The binder covers a patch of strands and loops on a bacterial RNA-binding protein, where aromatic and aliphatic side chains lie among charged ones. It is a nanobody (VHH) of 126 residues, with binding loops CDR1, CDR2 and CDR3. Nothing here was measured: all structures and effects on binding come from computational prediction.

Target: MAQTEHNDVILESTITCPHCGHQQLERMPVNACVHFYDCVGCGQMLRPRPGDCCVFCSYGSVKCPSCQ

Starting binder: QVQLVESGGGLVQAGGSLRLSCAASGRTSSIYYMGWFRQAPGKEREIVGAISLRYDAPYYADSVRGRVTISRDYAQNTVYLQMNSLKPEDTAVYYCAALERRDGYSWYYADKYNYWGQGTQVTVSS

The predicted pose of the binder on its target:
Amino acid sequence: MAQTEHNDVILESTITCPHCGHQQLERMPVNACVHFYDCVGCGQMLRPRPGDCCVFCSYGSVKCPSCQ
Amino acid sequence: QVQLVESGGGLVQAGGSLRLSCAASGRTSSIYYMGWFRQAPGKEREIVGAISLRYDAPYYADSVRGRVTISRDYAQNTVYLQMNSLKPEDTAVYYCAALERRDGYSWYYADKYNYWGQGTQVTVSS
Repeated sequence: MAQTEHNDVILESTITCPHCGHQQLERMPVNACVHFYDCVGCGQMLRPRPGDCCVFCSYGSVKCPSCQ
Repeated sequence: QVQLVESGGGLVQAGGSLRLSCAASGRTSSIYYMGWFRQAPGKEREIVGAISLRYDAPYYADSVRGRVTISRDYAQNTVYLQMNSLKPEDTAVYYCAALERRDGYSWYYADKYNYWGQGTQVTVSS
């Protein structure tokens, strides 16, 4: 999946940190599974929950592009 | 300031292996991530992998996953990229980069990195 030519693919997702509750709008990369993410609010590293491919699937308002 | 020097590039046959080194010097205590990027002629610079220096957590791009390993030598302040099962499409100039910020997933994007080495050529012949 090289780019967002499909009307159904959403690239924006809001991550909610499970540690501090900070919410951060992010634009997701199309071609990568982001498997670690530094919380903008508290600085703790987030990793996907077991069974999830990326941090957006675990903590985001929208799943990563490959899981849509 | 931080200075980065890559070494270990060269010519290798397909299926072969190379280990690239990135020696860091200067004010390295402010670095959160080290990244490896590559650029083939006519293409944009792309991530190969990155490592969180605080957590020793590596990321590898899908195009190299399973064939590369990022490791560190803390005593010599050096980061390595071990590349195995090399293919002609791996031919590129490889760059080491250092990132001073810990902010979301900035480590994924080349334009976020603060310091860059001069690059080392890797050529994989068939």

Residues are numbered sequentially along each chain, not by an antibody scheme. Each mutant carries one change to the binder and is compared with the working design, the best sequence up to that point.

## Mutant 1: Y105L

Carrying Y105L, the binder is predicted to bind much like the working design, which stays as it is. Y105, in CDR3, lies against target E26, P29, V34, Y37 and F56 and hydrogen-bonds to the backbone of R27. Leucine gives up E26 and the hydrogen bond but keeps the rest, suggesting that covering the nonpolar residues matters most.

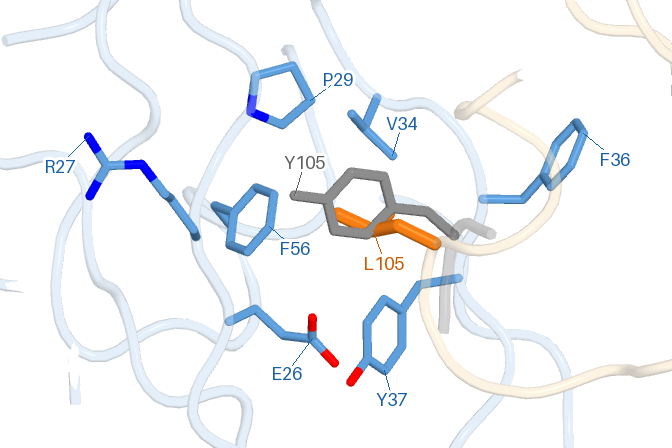
Y105L beside target E26, R27, P29, V34, Y37 and F56, with the old side chain gray, the new one orange and target residues blue. The close-ups each come from a single predicted structure, whose polar contacts are dashed; the text goes by what most predictions agree on, which may be fewer bonds.

## Mutant 2: Y33W

The Y33W variant shows poorer predicted binding. In CDR1, Y33 rests on target F36 and D38 and hydrogen-bonds to D38. Tryptophan keeps that bond and the F36 contact but exchanges packing against D38 for M45, while binder Y55 gains a hydrogen bond to the M45 backbone. The larger ring may fit less well between F36 and D38.

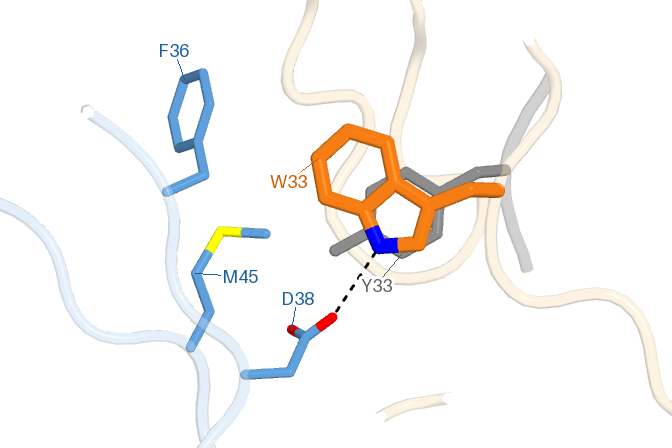
Y33W with target F36, D38 and M45.

## Mutant 3: D103N

With D103N, the computed affinity for the target falls. Both aspartate and asparagine at this CDR3 position only graze target D38 and V40, and binder Y108 loses its contact with target P29. Removing a negative charge near D38 might seem helpful, but appears insufficient by itself.

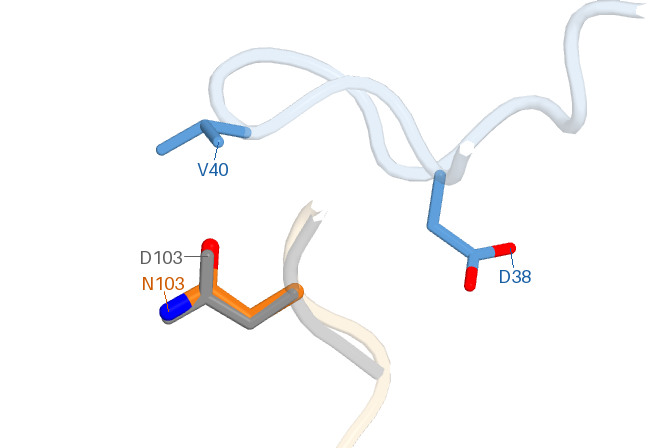
D103N with target D38 and V40.

## Mutant 4: P58I

P58I is predicted to make the binder bind better, and is carried forward. Proline at this CDR2 position brushes target H35 and F36, and isoleucine brushes only F36, so direct contacts do not explain the gain. A beta-branched residue may better support the neighbouring binder residues A57 and Y59, which both meet F36.

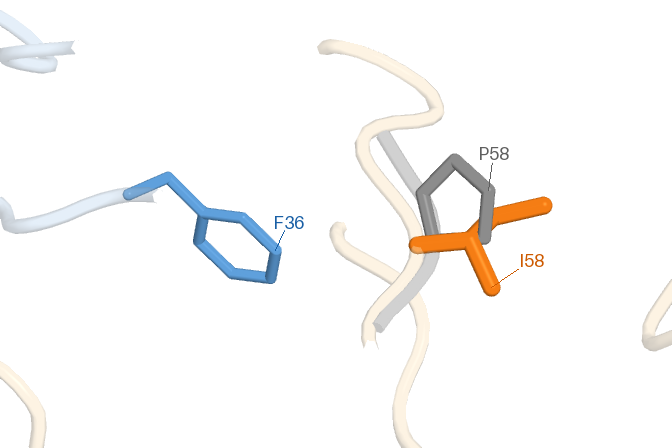
P58I with target F36.

## Mutant 5: E100L

Relative to the working design, E100L makes the modelled interaction stronger, and it joins P58I. Neither residue at this CDR3 position makes steady contact with the target. The effect is presumably indirect, perhaps through better packing within the loop or less negative charge facing a partly acidic surface.

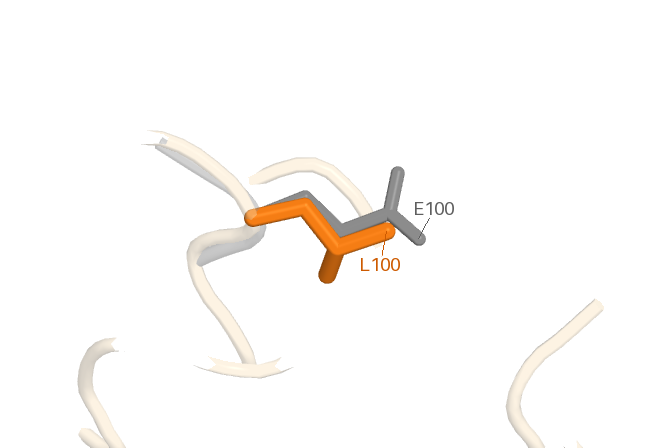
E100L, with no target residue close enough to be drawn.

## Mutant 6: G104S

Carrying G104S, the binder is expected to bind worse than the working design. G104, in CDR3, forms a backbone-to-backbone hydrogen bond with target D38. Serine keeps it and adds contact with target Y37. Elsewhere, binder S52 and W107 gain contact with target F36 and V34, respectively, but binder Y33 loses its packing against D38 and Y59 against F36. Even a small side chain seems to unsettle this close approach.

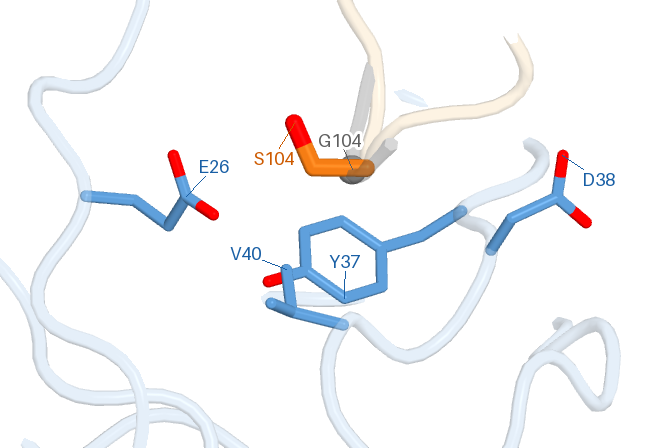
G104S with target E26, Y37, D38 and V40.

## Mutant 7: S52D

The S52D variant shows weaker binding in the prediction. S52, in CDR2, only skims target M45. Aspartate makes fuller contact there but brings its negative charge close to target D38. Binder R102 gains a salt bridge to D38, while binder Y33 stops packing against it. Repulsion between the aspartates plausibly outweighs the gains.

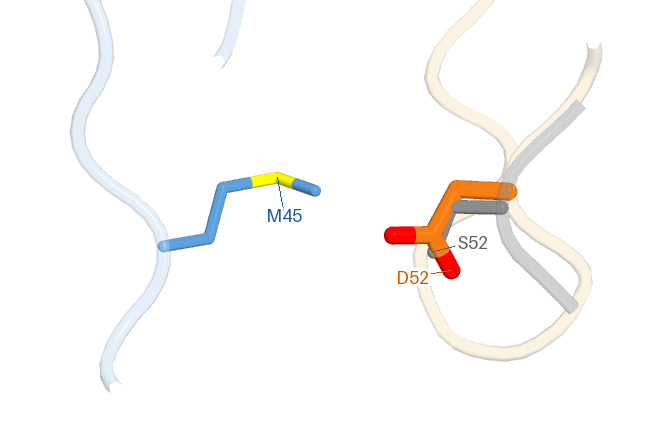
S52D with target M45.

## Mutant 8: I58Y

With I58Y, predicted affinity falls sharply. Tyrosine, like isoleucine, hardly reaches target F36. Binder S52 gains contact with F36, but binder Y59 loses it, and binder Y33 no longer packs against target D38. The bulky ring may shift neighbouring residues without adding useful contact of its own.

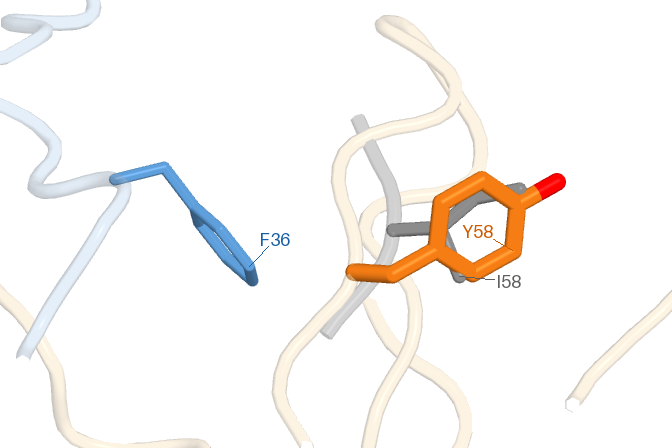
I58Y with target F36.

## Mutant 9: I58P

I58P, which restores the original proline, makes the binder bind worse in the model. The marginal contact with target F36 remains, but binder A57 loses the contact it now has with target M45. The preference for isoleucine thus holds with L100 present, and may reflect how it positions CDR2.

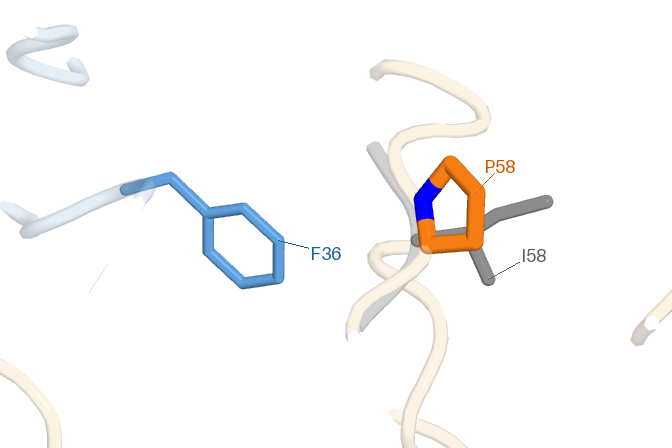
I58P with target F36.

## Mutant 10: R102N

Relative to the working design, R102N weakens the predicted interaction. R102, in CDR3, lies along target D38 and G43 and hydrogen-bonds to the G43 backbone. Asparagine retains only the D38 contact. It is probably too short to reach G43, and it also removes a positive charge beside an acidic residue.

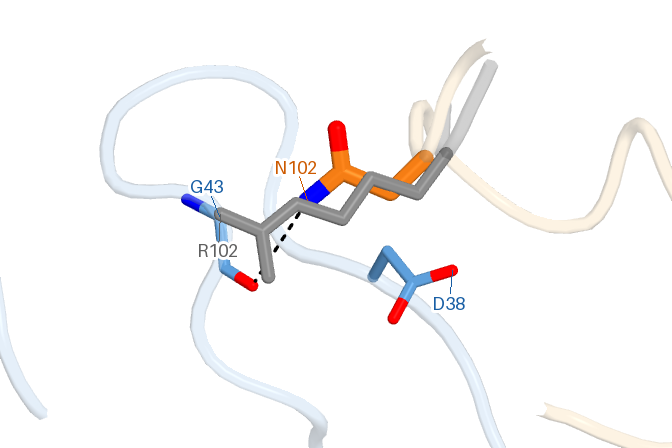
R102N with target D38 and G43.

## Mutant 11: Y33R

Carrying Y33R, the binder is predicted to bind far worse. Tyrosine offers a ring to target F36 and a hydrogen bond to target D38, whereas the arginine mutant cannot be placed reliably on the target. Although arginine could in principle pair with D38, this result and Y33W suggest that the site favours tyrosine's particular size and shape.

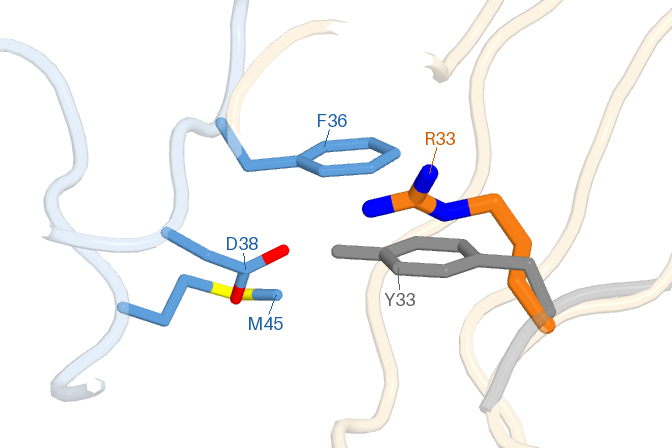
Y33R laid onto the earlier design's pose, with target F36, D38 and M45.

## Mutant 12: Y108S

The Y108S variant shows much poorer computed binding. Y108, in CDR3, covers target P29 and A32, and with serine the model finds no dependable binding arrangement. Aromatic rings sit well against proline, and serine is probably too small and polar to cover this nonpolar stretch of loop.

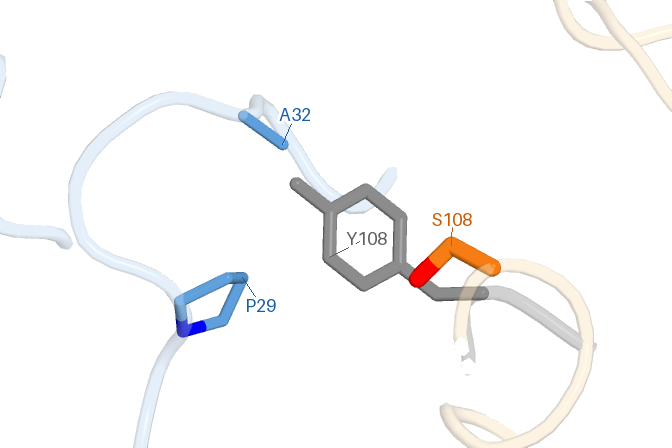
Y108S laid onto the earlier design's pose, with target P29 and A32.

## Mutant 13: Y55F

With Y55F, the modelled affinity drops steeply. Both rings at this CDR2 position rest on target M45, so the contacts do not account for the loss. The hydroxyl is the only chemical difference and seems to matter, although the working design shows no hydrogen bond from it to the target.

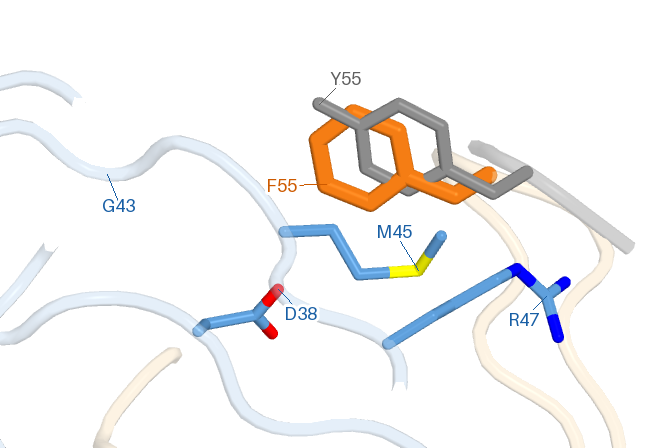
Y55F with target D38, G43, M45 and R47.

## Mutant 14: I58L

I58L is predicted to make the binder bind less well. Leucine grazes target H35 as well as F36. Binder S52 and W107 gain contact with target F36 and V34, respectively, while binder Y59 loses F36. Since leucine matches isoleucine in size and hydrophobicity, branching next to the backbone may be what counts, which also fits the proline and tyrosine results.

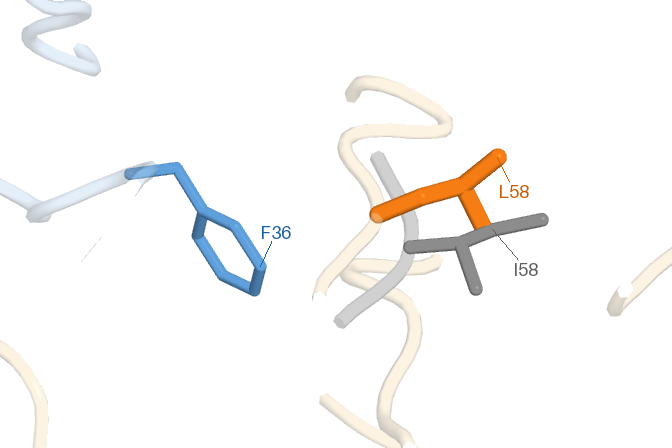
I58L with target F36.

## Mutant 15: D103H

Relative to the working design, D103H strengthens the computed interaction, and it is kept alongside P58I/E100L. Aspartate only skims target D38 and V40, whereas histidine settles against V40. Because asparagine also removed the charge yet fared worse, albeit in the starting sequence, the ring's contact with valine is the likelier source of the gain.

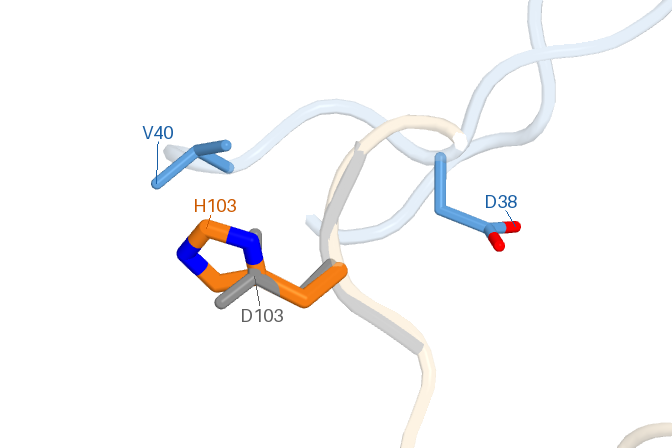
D103H with target D38 and V40.

## Mutant 16: A57Y

Carrying A57Y, the binder is expected to bind more weakly than the working design. A57, in CDR2, touches target F36 and M45. Tyrosine keeps both and extends to target R47, so lost contacts are not the explanation. The larger side chain may crowd a space that a methyl group already fills adequately.

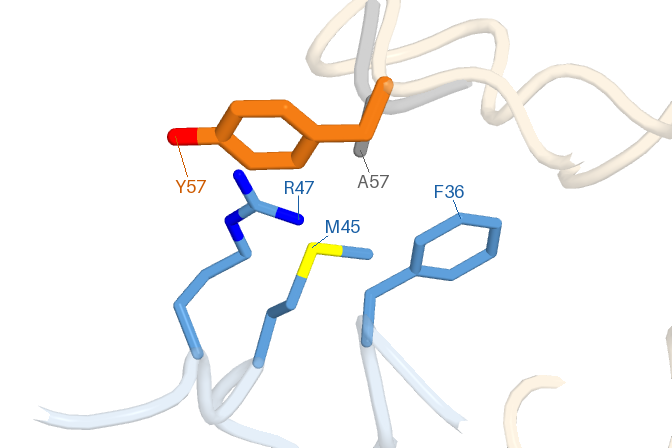
A57Y with target F36, M45 and R47.

## Mutant 17: G104M

The G104M variant shows far poorer predicted binding. Glycine's backbone hydrogen-bonds to that of target D38, but methionine leaves the model without a trustworthy placement of the binder. Together with the milder loss for serine, this suggests that there is little room for a side chain where the backbones meet.

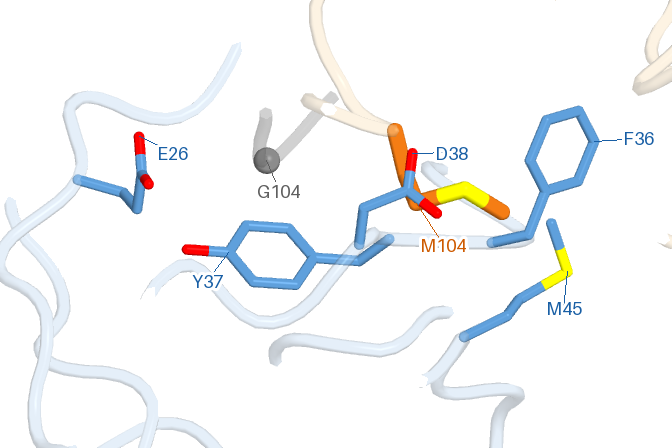
G104M laid onto the earlier design's pose, with target F36, Y37, D38 and M45.

## Final design and target preferences

The best design carries P58I/E100L/D103H. It is predicted to bind far better than the starting binder, and its interface is modelled with confidence.

Final binder: QVQLVESGGGLVQAGGSLRLSCAASGRTSSIYYMGWFRQAPGKEREIVGAISLRYDAIYYADSVRGRVTISRDYAQNTVYLQMNSLKPEDTAVYYCAALLRRHGYSWYYADKYNYWGQGTQVTVSS

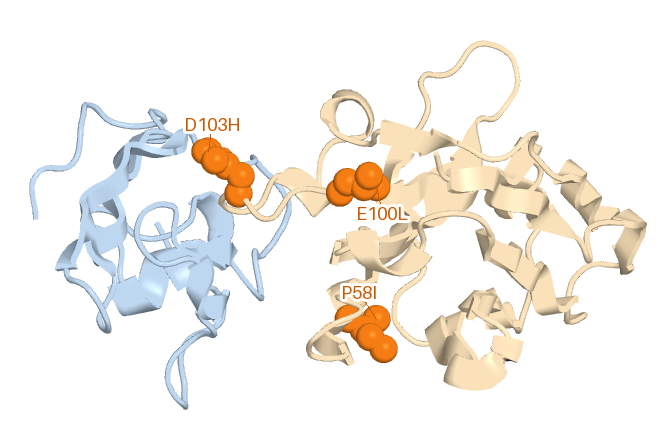
The final complex, with the target pale blue, the binder pale orange and side chains that differ from the start shown as orange spheres.

The predictions favour an interface centred on target F36 and D38. Binder Y33, A57, Y59 and W107 surround F36, with W107 also hydrogen-bonding to its backbone, although Y59 and W107 were never changed. D38 hydrogen-bonds to binder Y33 and to the backbone of G104. Tyrosine is preferred at 33, glycine at 104 and a small side chain at 57.

Around this centre, the model favours binder tyrosines at 108, over target P29 and A32, and at 55, against target M45. It also favours arginine at 102, reaching target G43, and histidine at 103, against target V40. Binder position 105 accepts tyrosine or leucine on the nonpolar patch of target P29, V34, Y37 and F56. Isoleucine at 58 and leucine at 100 help despite little or no target contact.

The predictions argue against an acidic side chain at binder position 52, near target D38, against extra bulk at 33, 57 or 104, and against trimming Y55, R102 or Y108. Added contacts alone are a poor guide, since several mutants gain them and are still predicted to bind worse.